The target was Cu-Zn superoxide dismutase.

Target sequence: MVNAIAVLQGAAAAVFGYVSFHQCGPNDSTAIFANLTGVPPGKHGLHVHQYGDLTNGCDSLGGHYNPFNHTHGGPTDKIRHVGDFGNVEVGEDGTAIFKLNMENVNLLGPHSIIGRGVVLHSGEDDLGQGDSPDSKTTGNAGTRLACGVIGFPSETTN

Starting minibinder: DEEEEEEEREFLEDMKGFMKISYRVFKKRIKNSKDGEDKERAKKAFKNAAEFFKEIIEEFEEDDDGDDDIIEEMAEVIEDFEREMKNLF

All structures and binding outcomes here were computed, not measured.

The first mutant combined E7K, G17V and A45Q. The binder's Glu7 and Gly17 had no lasting target contacts, while its Ala45 made a backbone hydrogen bond to target Asn35. The result was a tighter predicted binder than the start, and it became the working design. Val17 now rested against target His22, and Gln45 spread across target Phe16, Asn35 and Thr37, adding a hydrogen bond to Asn35's backbone. Both larger side chains plausibly filled unused space, though neither was tested alone.

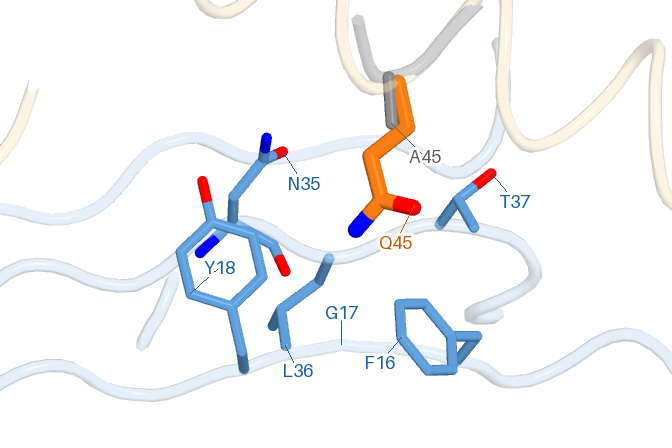
A45Q near target Phe16, Asn35 and Thr37, with the old side chain gray, the new one orange and target residues blue. The close-ups each come from a single predicted structure, whose polar contacts are dashed; the discussion ignores those that don't recur across predictions.

Next came F18M. The binder's Phe18 lay against target Ser20, Phe21, His22, Ala31, Ile32 and Phe33. The substitution sharply decreased predicted affinity. Methionine still reached most of that patch, which suggests that a flexible chain covered these strands less well than a broad, rigid ring.

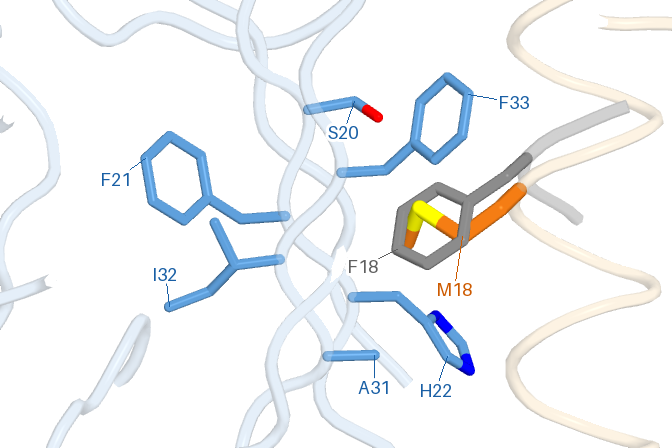
F18M beside target Ser20, His22 and Phe33.

R41A, F46M and N48K changed the binder's second helix, where Arg41 touched target Ala14, Phe46 met target Tyr18 and Asn48 hydrogen-bonded to target Thr95. The predicted outcome was a large loss of affinity. Lys48 formed a salt bridge with target Asp93, but Ala41 only grazed the target and Met46 had no stable contact. The lost packing may have outweighed the new charge pair.

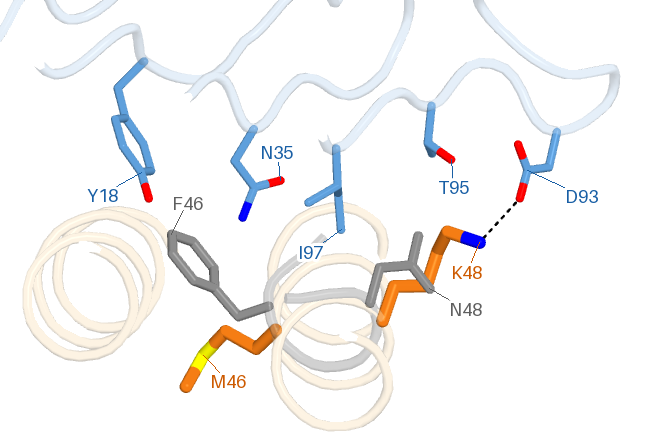
N48K and F46M with target Tyr18, Asp93 and Thr95.

M15W, F18S and V25W replaced the binder's Phe18 along with Met15, which touched target Lys99, and Val25, which touched target Tyr18. This mutant was predicted to bind far more loosely than the working design. It could not be placed reliably on the target, so contacts offered no explanation.

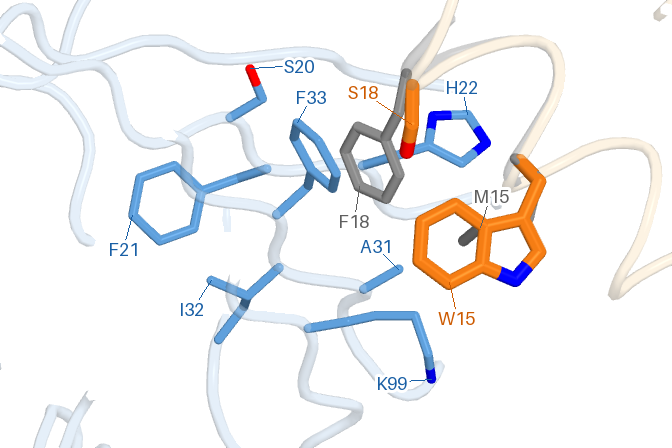
F18S and M15W laid onto the earlier design's pose, near target His22, Phe33 and Lys99.

I56E altered a second-helix isoleucine that had no persistent contact with the target. The substitution increased predicted affinity and was carried forward. Glu56 had no steady partner either, but binder Asp14 gained a salt bridge to target Lys99, and binder Glu13 reached target Met1. The benefit may have been indirect.

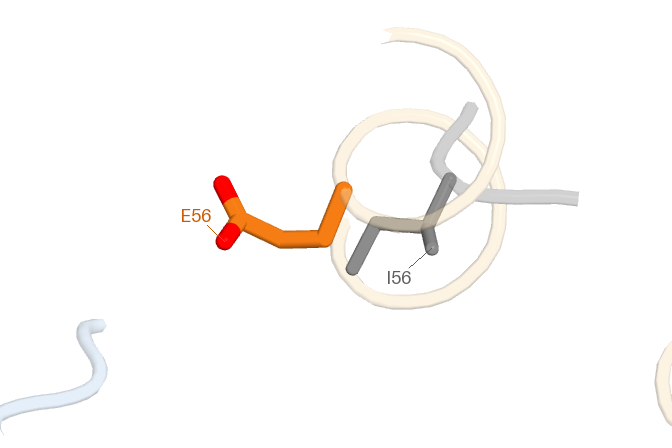
I56E, with no target residue close enough to draw.

M15F, F26W and F53Q changed binder residues that leaned on target Lys99, Tyr18 and Phe33, respectively. The prediction was a large loss of affinity. No trustworthy bound arrangement emerged, leaving the cause unresolved.

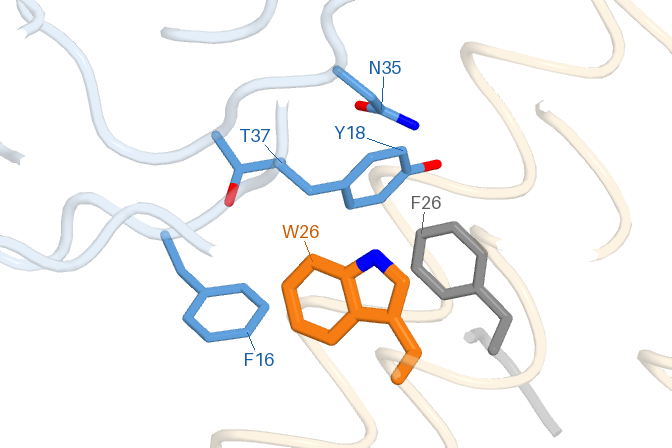
F26W near target Phe16, Tyr18 and Asn35.

D14G, K43I and D64P followed. The binder's Asp14 touched target Ala31 and paired with target Lys99, while its Lys43 and loop residue Asp64 had no regular partners there. The resulting binder was predicted to be tighter and became the working design. Gly14 only brushed target His22 and Phe33, and the binder shifted, bringing its Phe11 onto target Ala31 and Phe33. Removing a side chain may have allowed this reseating, although the other substitutions could have contributed.

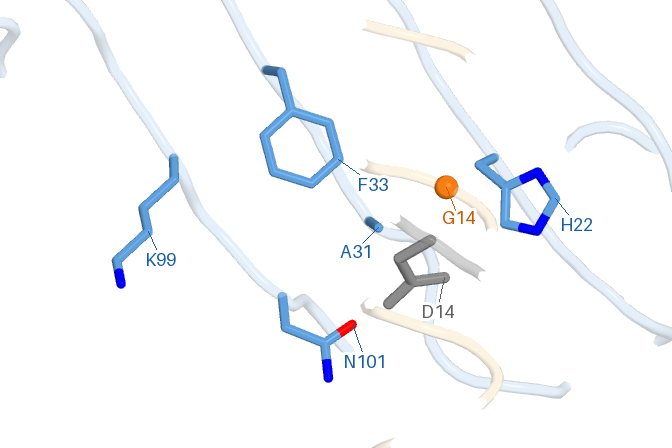
D14G with target His22, Ala31, Phe33 and Lys99.

E6R, E10N and V25P all fell in the binder's first helix. Glu6 had no steady target contact, Glu10 touched target Cys24 near the like-charged Asp28, and Val25 lay on target Phe16 and Tyr18. Together they greatly decreased predicted affinity. Arg6 gained a salt bridge to target Asp28, but Pro25 kept only target Tyr18. Proline lacks the backbone hydrogen that helps hold a helix together, making it a likely culprit.

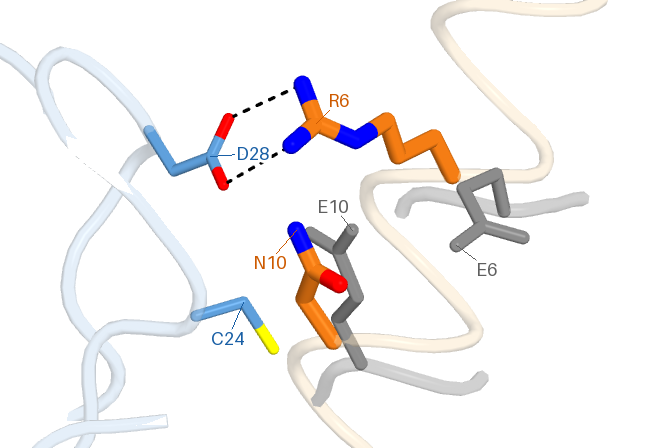
E10N and E6R beside target Cys24 and Asp28.

Another mutant carried V25T, Q45K and A49V. Binder Val25 and Gln45 both met target Phe16 and Tyr18, Gln45 also hydrogen-bonded to target Asn35, and binder Ala49 skimmed the surface. The computed outcome was a steep loss of affinity. Val49 reached target Ile97, but Thr25 kept only target Tyr18 and Lys45 only target Thr37. Losing the hydrogen bonds probably contributed.

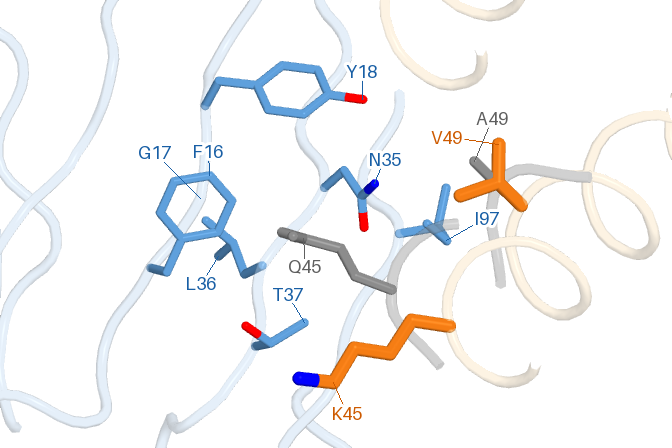
Q45K and A49V near target Asn35, Thr37 and Ile97.

F18L, S22V and Q45L changed binder residues gathered around target Tyr18. Since the shift, Phe18 had also covered target Phe33, Ala34 and Asn35, while Ser22 hydrogen-bonded to that tyrosine and Gln45 to Asn35. The mutant was a far looser predicted binder. Its placement was uncertain, though removing a ring and polar side chains together plausibly cost both fit and hydrogen bonding.

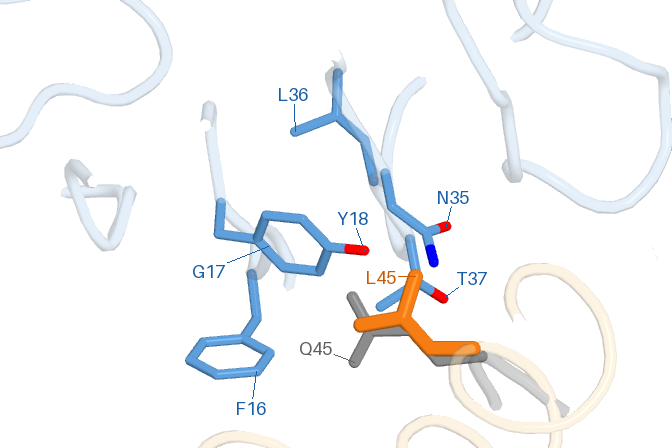
Q45L with target Phe16, Tyr18 and Asn35.

S33A, N48D and A49L replaced the binder's Ser33, in a loop off the interface, Asn48, which met target Thr95 and Ile97, and the lightly engaged Ala49. Predicted affinity was essentially unaltered, and the working design stayed. Asp48 sat near the like-charged target Asp93, while Leu49 pressed against target Ile97, so a penalty and a gain may have cancelled.

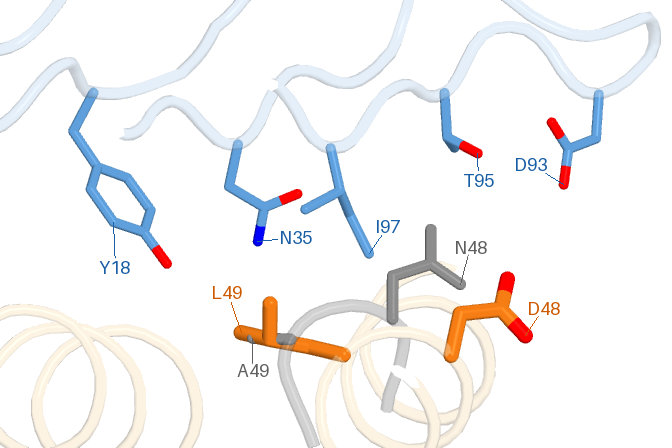
N48D and A49L near target Asp93, Thr95 and Ile97.

E10N, I21L and S22A came next. Binder Glu10 touched target Cys24, Ile21 lay against target Ile5 and Tyr18, and Ser22 hydrogen-bonded to that tyrosine. The predicted outcome was a loss of affinity. Asn10 and Leu21 kept their packing partners, and Ala22 bonded to target Tyr18 through its backbone instead. The missing serine hydroxyl or leucine's different shape might have been responsible.

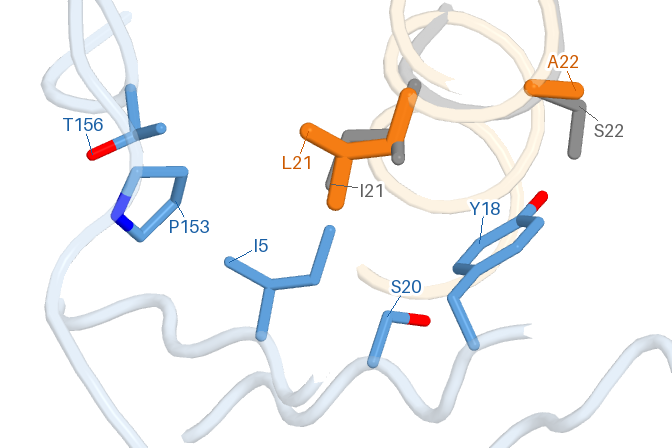
I21L and S22A beside target Ile5 and Tyr18.

S22A and A49L then reappeared with R24E, replacing a binder arginine that hydrogen-bonded to target Ser154 and touched Thr156. This binder was expected to hold far more loosely than the working design. Glu24 hardly reached the target's tail, and Ala22 only grazed target Tyr18. Because the other two substitutions had appeared in milder outcomes, suspicion fell on R24E, though it was not isolated.

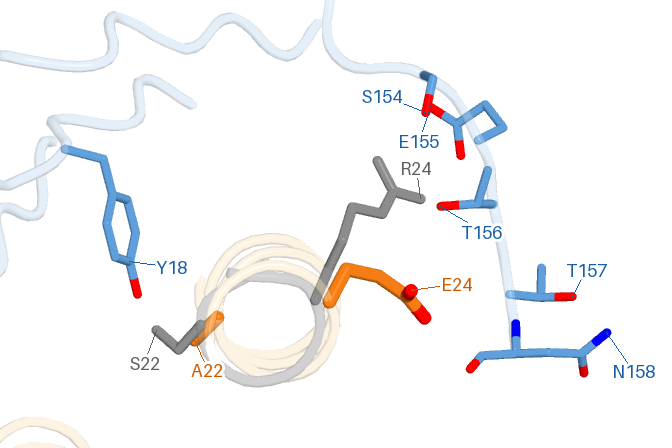
R24E and S22A with target Tyr18, Ser154 and Thr156.

V25P was then tried alone, at the binder valine spanning target Phe16 and Tyr18. It strongly decreased predicted affinity. Pro25 lost target Phe16, and binder Ile21 came off target Tyr18. The same Phe16 contact had vanished without evident cost in the S33A, N48D and A49L mutant, so a disturbed helix seemed the likelier cause.

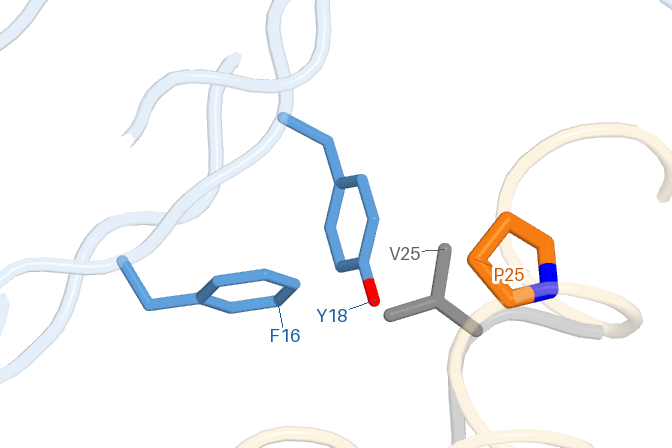
V25P beside target Phe16 and Tyr18.

E3A changed a glutamate near the binder's N-terminus with no consistent target contact. The prediction was no appreciable change in affinity, and it was not kept. Ala3 also stayed clear of the target, which probably explains the small effect.

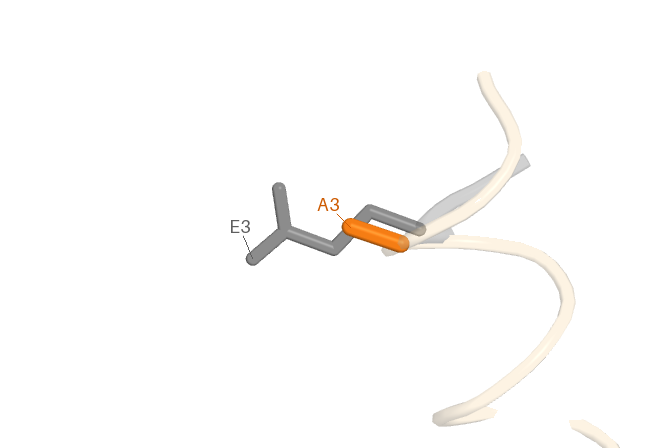
E3A, with no target residue near enough to show.

K7R, E13Q and F18N altered the binder's Lys7, which brushed target Glu103, its Glu13, which touched target Met1, and its Phe18, set against target Tyr18 and Phe33. The result was a much looser predicted binder. Gln13 kept its contact and Arg7 had none to speak of, while Asn18 only skimmed the strands and the binder shifted. A small polar amide probably could not replace the ring.

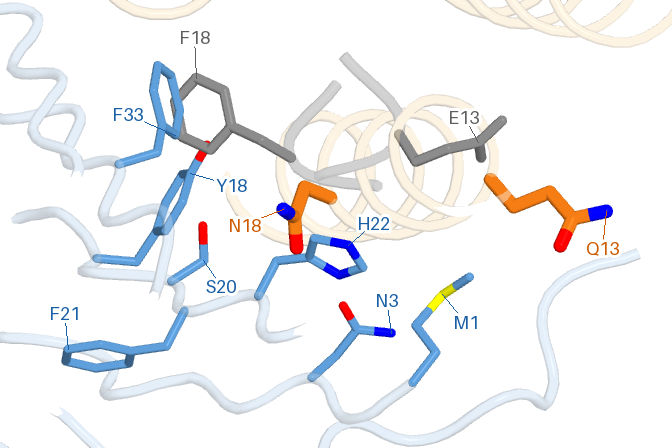
F18N and E13Q near target Met1, Tyr18 and Phe33.

The best design overall carried E7K, D14G, G17V, K43I, A45Q, I56E and D64P. It had a confidently modelled interface and was predicted to bind far better than the start.

Final sequence: DEEEEEKEREFLEGMKVFMKISYRVFKKRIKNSKDGEDKERAIKQFKNAAEFFKEEIEEFEEDPDGDDDIIEEMAEVIEDFEREMKNLF

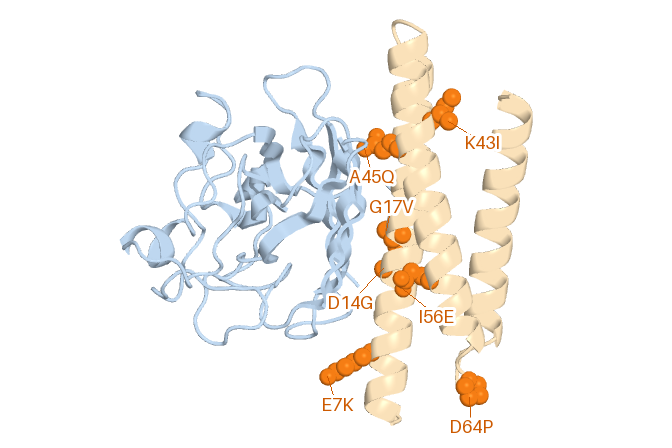
The final complex, with the target pale blue, the binder pale orange and side chains that differ from the start as orange spheres.

The predictions favored two helices laid across the target's strands, with an aromatic ring at binder position 18 against target Tyr18 and Phe33. Every mutant that replaced this phenylalanine fared far worse, including methionine alone. Binder Phe11, Met15 and Phe52 added hydrophobic cover around target Phe33, as Ile21 and Val25 did around target Tyr18.

Around that packing, the favored binder had well-matched polar groups: Gln45 for target Asn35, Ser22 for target Tyr18, Arg24 for target Ser154, and Glu56, which ultimately paired with target Lys99. Glycine at binder position 14 appeared useful too, although most of these preferences came from combined substitutions. The predictions argued against proline at binder position 25, and against giving up established packing or hydrogen bonds for a new salt bridge.